The target is YfaZ from Campylobacterota, possibly a single domain of it: MKNILLGSVVASTLLFANNSAQININNDTVEIGGEVYLNNHYNVNDSSNYYFIVNFLNTEGYDDYSSQSLITTGFKVLNPYTDDNGISLGLGIKSVYSNENDYLFFSTPLSAFVKYELDERIYFDAEFSYAPRVLSFSDAEEYQDLKFKANYKVLEDGYAFIGFRNIETKYENGAEMKYDDSVFVGYEVKF

The starting design is a minibinder of 64 residues: SEEEKEEKLKELHKELIEYSFKYFELVIELEETKDPEERKKIRKEKKKYIKKMIKTIAEMVALR

Computed backbone of the complex, before any changes:
């Protein structure tokens, strides 16, 4: 019953274009995520674009016994100030959660986004998310996520991409965890 | 032909989605498995699907 209801909600949002889903891959880390375009549900009186973000990231530790996950949700506003140069700027807020070895990481970083559309087939984007101690709760002390991406259109609704990402968490006890610090490849579907 | 290329790309798109589902099935299976030897086997299988996904993406880029 719940799966049918969840499927119905997803199907409804799929009918209203500009949503996306992606998978981001390297040797130790995989992330699946999506963005839901919110303007379909509001009276659009401005040029800004609003998105809801959900990501699930799983990474393998240095040994065979550790596996760690981050759950991220958030909101993003992109301002297509692309009068003639293909540049968009954005701001957002996220909620980042991980529960590992009795340590609960929870933070609400603020995010900045840049998108540059070079032509119909290629775009670049970058994002930086940061939560200082005052935006970090429970066992969390600090969060940083830096991501750069180059995207290449391979199908009408599909892009392959390559990039670099650094994800670091710091806990109040001084422990640090890098969820990602490497080159990645991936694929994005827009619908 | 361009039409044959487009059909191959759509096939690769489907394969990538299938490999992604299989990867996350393995993530779930790993969470449910306690036996260390079985966990090691599942992790190896997860890495196999990571390689398949990367190869599929590379083929799509090369074809376009």
């Amino acid at each position: 019953m719940k799966n049918i209801l969840l499927g119905s909600v997803v199907a409804s949002t799929l009918l209203f274009a500009n949503n996306s889903a992606q998978i981001n891959i390297n040797n130790d880390t995989v992330e699946i995520g999506g963005e839901v375009y919110l303007n379909n549900h509001y009276n659009v009186n401005d040029s800004s674009n609003y998105y809801f973000i959900v990501n699930f990231l799983n990474t393998e530790g240095y040994d065979d016994y550790s596996s760690q996950s981050l759950i991220t949700t958030g909101f993003k506003v992109l301002n297509p100030y692309t009068d003639d140069n293909g540049i968009s700027l954005g701001l957002g807020i996220k909620s980042v959660y991980s529960n590992e070895n009795d340590y609960l990481f929870f933070s609400t970083p603020l995010s900045a986004f840049v998108k540059y559309e070079l032509d119909e087939r290629i775009y670049f984007d970058a994002e930086f998310s940061y939560a200082p101690r005052v935006l970090s709760f429970s066992d969390a002390e600090e969060y940083q996520d830096l991501k750069f991406k180059a995207n290449y259109k391979v199908l009408e609704d599909g892009y392959a991409f390559i990039g670099f990402r650094n994800i670091e968490t710091k806990y109040e006890n001084g422990a640090e965890m890098k969820y990602d610090d490497s080159v990645f490849v991936g694929y994005e579907v827009k619908f | 032909s361009e039409e044959e290329k487009e059909e191959k790309l759509k096939e690769l798109h489907k394969e990538l989605i299938e490999y992604s589902f299989k990867y996350f099935e393995l993530v779930i299976e790993l969470e449910e498995t306690k036996d260390p030897e079985e966990r090691k086997k599942i992790r190896k299988e997860k890495k196999k699907y990571i390689k398949k996904m990367i190869k599929t993406i590379a083929e799509m880029v090369a074809l376009r």

The site spans several target strands and their adjoining loops. On the strands, I23, I25, V30, I32 and F56 offer a hydrophobic surface that continues through V185 and Y187 to Y152, V154 and L155. The target also presents a polar, acidic region around D28, N58, E60 and D64. The binder lays two helices across this site, with mostly nonpolar side chains on the hydrophobic surface and basic ones toward the acids. All structures and outcomes described here are computed, and none is measured. Each mutant is made from, and compared with, the best design so far, called the baseline.

The first mutant changes R to L at position 43 and M to F at position 60, and the predicted effect is negative. On the binder's second helix, R43 forms a salt bridge with target E60. Leucine rests against the target loop from D64 to S66 but cannot pair with an acid, and binder K46 loses its own bridge to E60. F60 adds target V154 to the existing contact with Y187. The lost charge pairs may outweigh the added packing, and neither swap is kept.

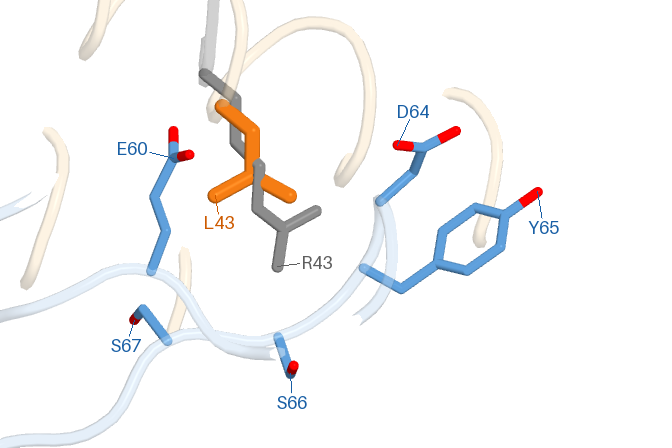
R to L at position 43, with the old side chain in gray, the new one in orange, and target E60 and D64 to S67 in blue. Here and below, any dashes link polar atoms that lie close in one sampled model; the text goes by what most predictions agree on, which may be fewer bonds.

Swapping R to K at position 43 and I to R at position 50 gives a far better predicted binder. K43 preserves the bridge to target E60 and hydrogen bonds to the loop backbone at D63 and S66. Two turns along the helix, R50 retains the isoleucine's contacts with target I25, N27 and V30, while adding a hydrogen bond to the N27 backbone and another bridge to E60. Arginine plausibly suits this boundary because its stem can cover nonpolar residues while its tip reaches the acid. The two contributions cannot be separated, and both swaps enter the baseline.

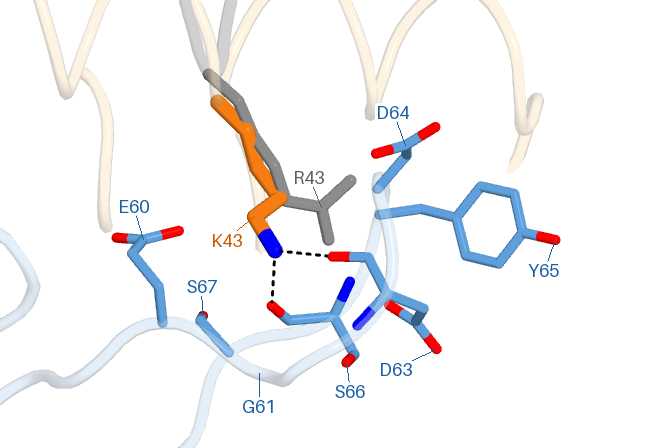
R to K at position 43, beside target E60, G61 and D63 to S67.

With S to D at position 20 and M to F at position 60, the design is a poorer predicted binder. On the first helix, S20 only grazes target I23, whereas aspartate presses a charge against that hydrophobic residue, probably at a cost in desolvation. F60 extends beyond target Y187 to V154 and L155, but binder K10 and H13 lose touch with L155, which suggests crowding. Either swap could be responsible, and the baseline stands.

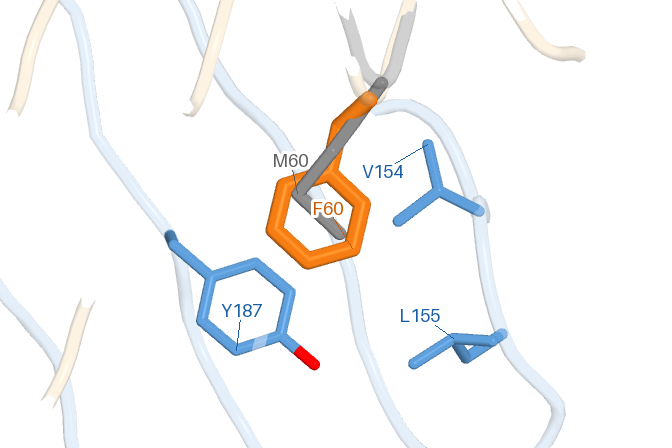
M to F at position 60, with target V154, L155 and Y187.

The next mutant combines F to H at position 24 with M to E at position 53, and the predicted effect is strongly negative. H24, on the first helix, still meets target I32 and F56 but gives up V30. E53, on the second, keeps only target I25 from the methionine's patch of I23, I25 and V30. Both swaps put polar groups over hydrophobic strand residues, a likely source of the loss, and both are discarded.

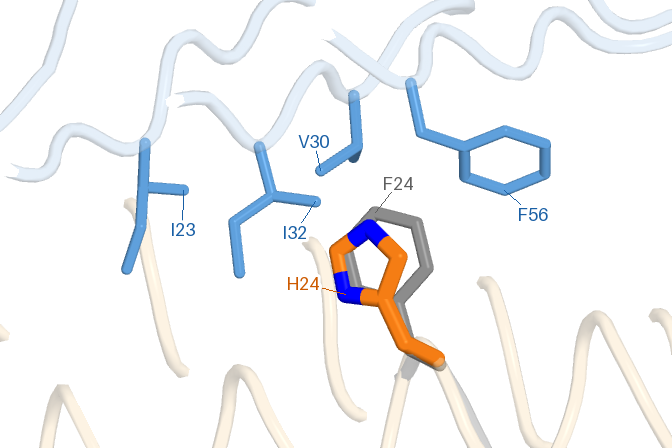
F to H at position 24, among target I23, V30, I32 and F56.

Changing L to F at position 30 and E to N at position 31 leaves the prediction essentially unchanged. Late in the first helix, L30 only brushes target Y65 and S67, while the larger ring lies against Y65, S66 and S67. Neither residue at binder position 31 has a lasting contact in this comparison. The fuller loop coverage brings no net gain here, so the baseline is retained.

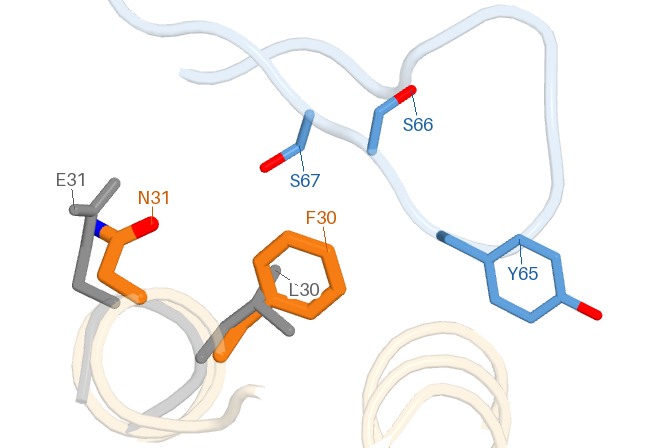
L to F at position 30 and E to N at position 31, with target Y65, S66 and S67.

A far poorer predicted binder results from K to H at position 43 and K to T at position 46. H43 hydrogen bonds to target E60 but loses the salt bridge and the bonds to the D63 and S66 backbone. T46 makes no stable contact, whereas lysine engages target N58 and E60. Binder K40 also loses its bridge to target D64. Shorter, largely neutral side chains appear unable to hold this acidic region, and both lysines stay.

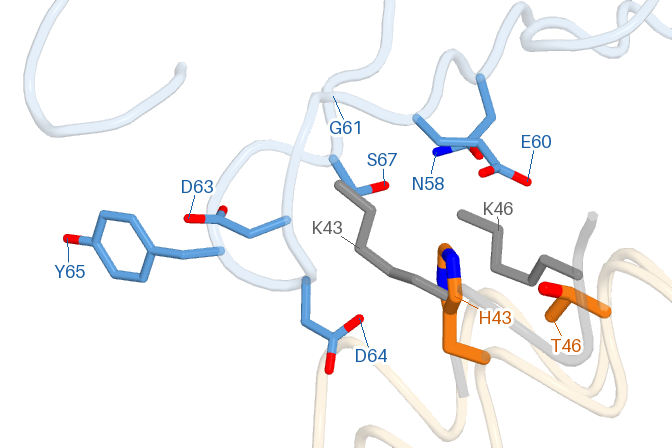
K to H at position 43 and K to T at position 46, with target residues including N58, E60, D63 and D64.

For K to R at position 10 together with L to F at position 30, the predicted effect is positive. R10, early in the first helix, keeps the lysine's contact with target L155 and adds a salt bridge to D157. F30 again covers target Y65 to S67. Since F30 brings no gain when paired with N31, the new bridge is the likelier cause, although N31 could have masked a benefit from the ring. Both swaps are carried forward.

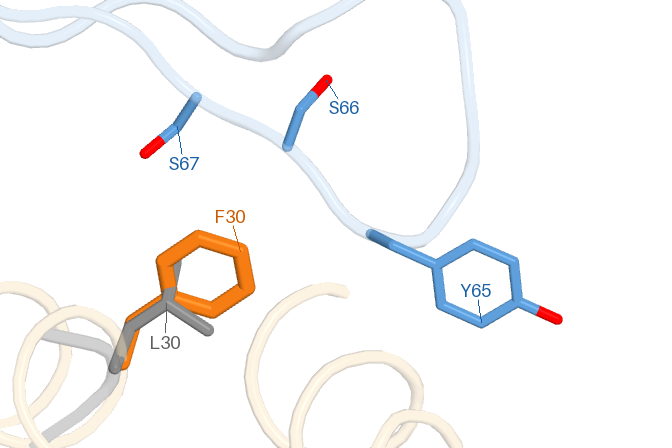
L to F at position 30, next to target Y65, S66 and S67.

The mutant carrying E to P at position 31 and R to H at position 50 is a poorer predicted binder. H50 touches target I25 and N26 and bonds to the N26 backbone, but lacks the arginine's links to N27, D28, V30 and E60. P31 removes a hydrogen bond that the glutamate makes to target S67 in this baseline. Proline may also distort the helix, as binder F30 loses contact with target S66 and S67. Neither swap is adopted.

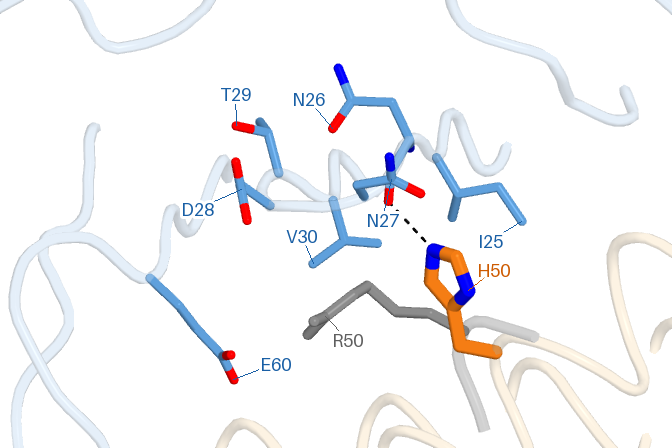
R to H at position 50, with target I25 to V30 and E60.

Swapping H to E at position 13 and I to V at position 57 yields a better predicted binder. E13 keeps the hydrogen bond to target Y187, but loses L155 and V189 and sits near the like charge of D157. V57 remains on target V185 and G186 while releasing Y187. These contacts do not readily explain the gain. The smaller residues may let the helices settle differently, since binder L16 and S20 now meet target I23 and binder Y23 bonds to target N58. The pair joins the baseline.

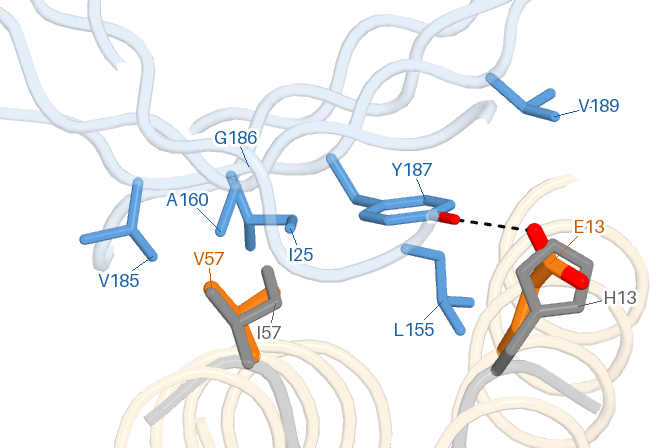
I to V at position 57 and H to E at position 13, with target residues including L155, V185, G186, Y187 and V189.

With F to Y at position 24 and R to K at position 64, the predicted effect is about neutral. Y24 preserves the ring's contacts with target V30, I32, F56 and N58 and adds hydrogen bonds to the backbone of V30, F56 and N58. At the binder's C terminus, K64 stays against target Y152 and V154, still near the positive R121, but loses the bond to the V154 backbone. Gains and losses may cancel, and the baseline does not change.

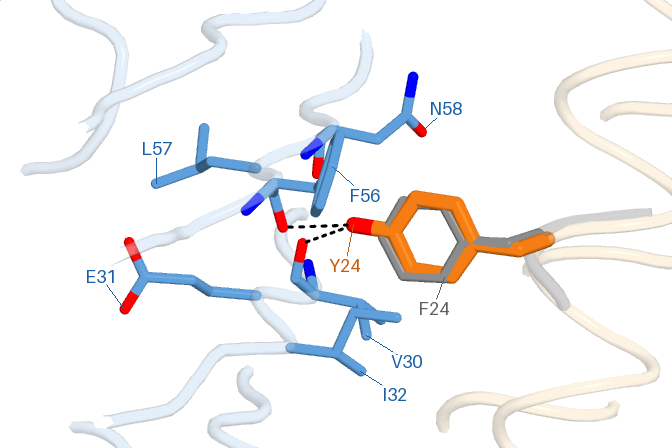
F to Y at position 24, with target V30 to I32 and F56 to N58.

The predicted effect of R to E at position 10 and R to N at position 50 is negative. E10 still touches target L155 but cannot pair with D157. N50 makes only a hydrogen bond to the backbone of target N26, forfeiting the arginine's packing and its bridge to E60. Each swap removes a positive charge facing a target acid, so both may contribute. The arginines remain.

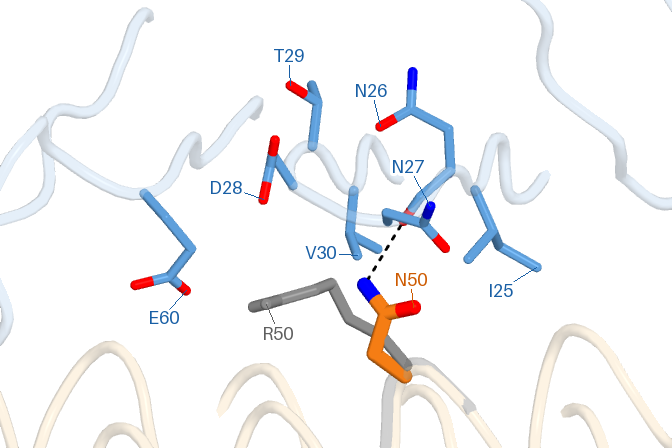
R to N at position 50, alongside target I25 to V30 and E60.

Changing Y to F at position 23 and P to H at position 36 produces a comparable predicted binder. Without the hydroxyl, F23 keeps target V30 but loses the hydrogen bonds to N58 and E60. H36, near the start of the second helix, leans on target Y65 as proline does. The hydroxyl seems dispensable, unless new contacts such as binder V27 with target F56 compensate for it. The mutant is not carried forward.

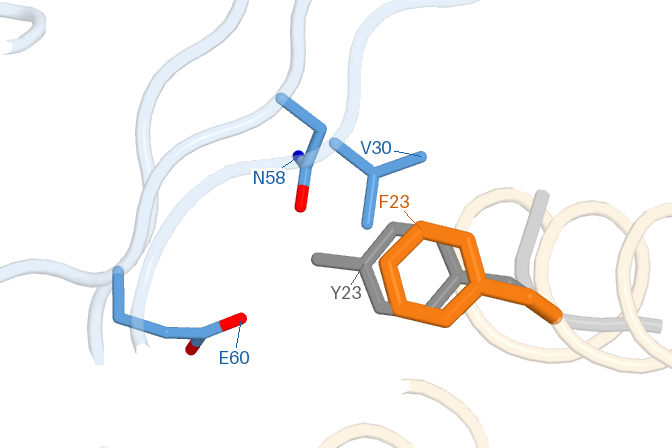
Y to F at position 23, with target V30, N58 and E60.

Another mutant pairs E to H at position 13 with R to N at position 50, and it is a poorer predicted binder. H13 recovers target L155 and V189 and removes the like charge near D157. N50 is again left with just its bond to the backbone of target N26. The decline of both N50 mutants points toward the missing arginine, although this one also reverses part of an earlier gain. The baseline holds.

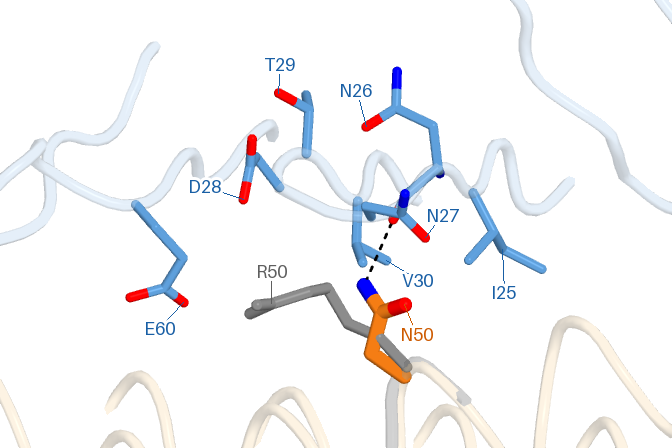
R to N at position 50, with target E60 and the segment from I25 to V30.

Swaps of V to W at position 57 and R to Y at position 64 make little predicted difference. W57 keeps target V185 and G186 and hydrogen bonds to the backbone of F161 and G186. Y64 stays on target Y152 and V154 and replaces the like-charge approach to R121 with a hydrogen bond, but drops the bond to V154. Binder R50 and I54 lose target I25 and V185, respectively, so the added bulk may displace as much as it contributes. Neither swap is retained.

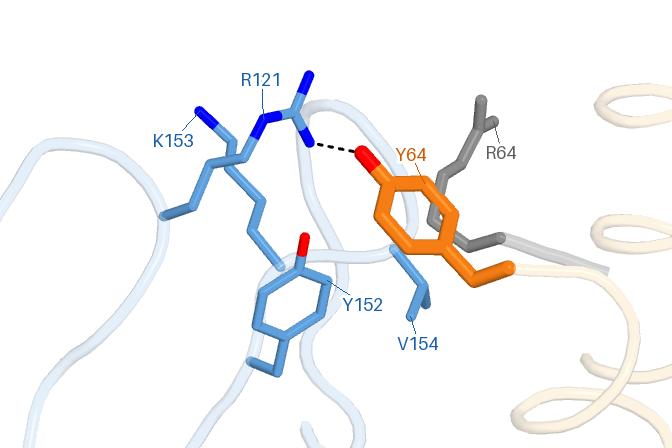
R to Y at position 64, with target R121 and Y152 to V154.

When E to Y at position 6 is combined with R to F at position 50, the predicted effect is strongly negative. Y6, near the binder's N terminus, settles on target L155, which the glutamate scarcely reaches. F50 covers target I25, N26, N27 and V30, but can neither bond to the N27 backbone nor pair with E60. Binder Y23 also loses its hold on target N58. Packing alone appears a poor substitute for the arginine's polar contacts, and the mutant is set aside.

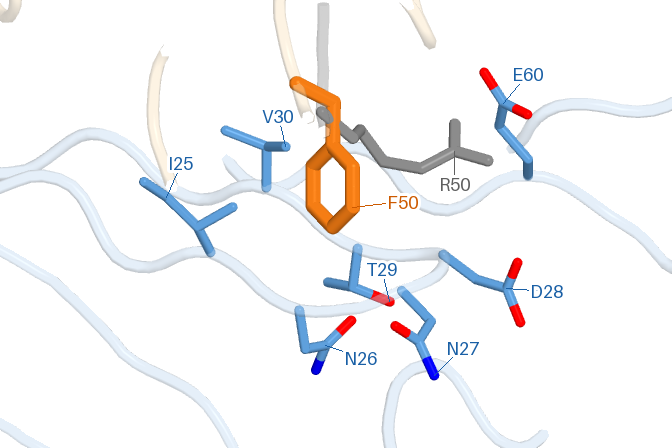
R to F at position 50, shown with target I25 to V30 and E60.

The best design overall carries K to R at position 10, H to E at position 13, L to F at position 30, R to K at position 43, I to R at position 50 and I to V at position 57. It is a far better predicted binder than the start, and its interface is modelled with confidence.

Its sequence is: SEEEKEEKLRELEKELIEYSFKYFELVIEFEETKDPEERKKIKKEKKKYRKKMIKTVAEMVALR

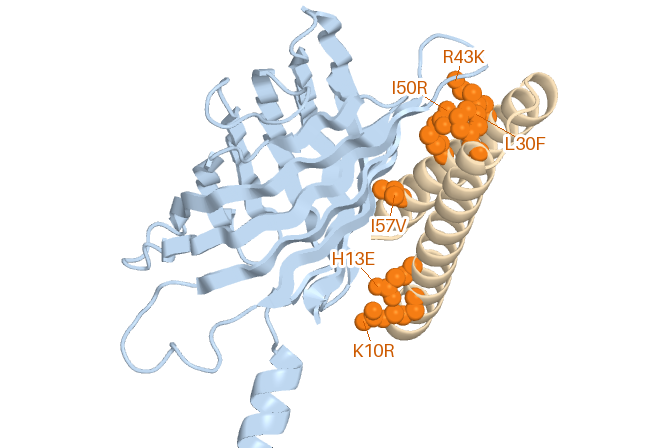
The whole final complex, with the target in pale blue, the binder in pale orange and the side chains that differ from the start as orange spheres.

Taken together, the predictions favor long, basic side chains at the target's acidic region. Binder K43, K46 and R50 all pair with target E60, and K43 and R50 also bond to target loop backbone. Over the strands, they favor an aromatic ring at binder positions 23 and 24, where phenylalanine and tyrosine both appear acceptable, and nonpolar residues such as M53, V57 and M60. Binder R10 opposite target D157, E13 on target Y187 and F30 along target Y65 to S67 each belong to a favorable pair, though no swap is tested alone.

The predictions disfavor shortening or neutralizing the basic cluster, and every mutant that replaces binder R50 fares worse. They also argue, with the same caveat about paired swaps, against acids at binder positions 20 and 53, histidine at 24, proline at 31 and phenylalanine at 60. Extra bulk at positions 57 and 64 brings no evident gain. The favored binder keeps the target's hydrophobic strands covered with nonpolar side chains and reaches its acids with lysine and arginine.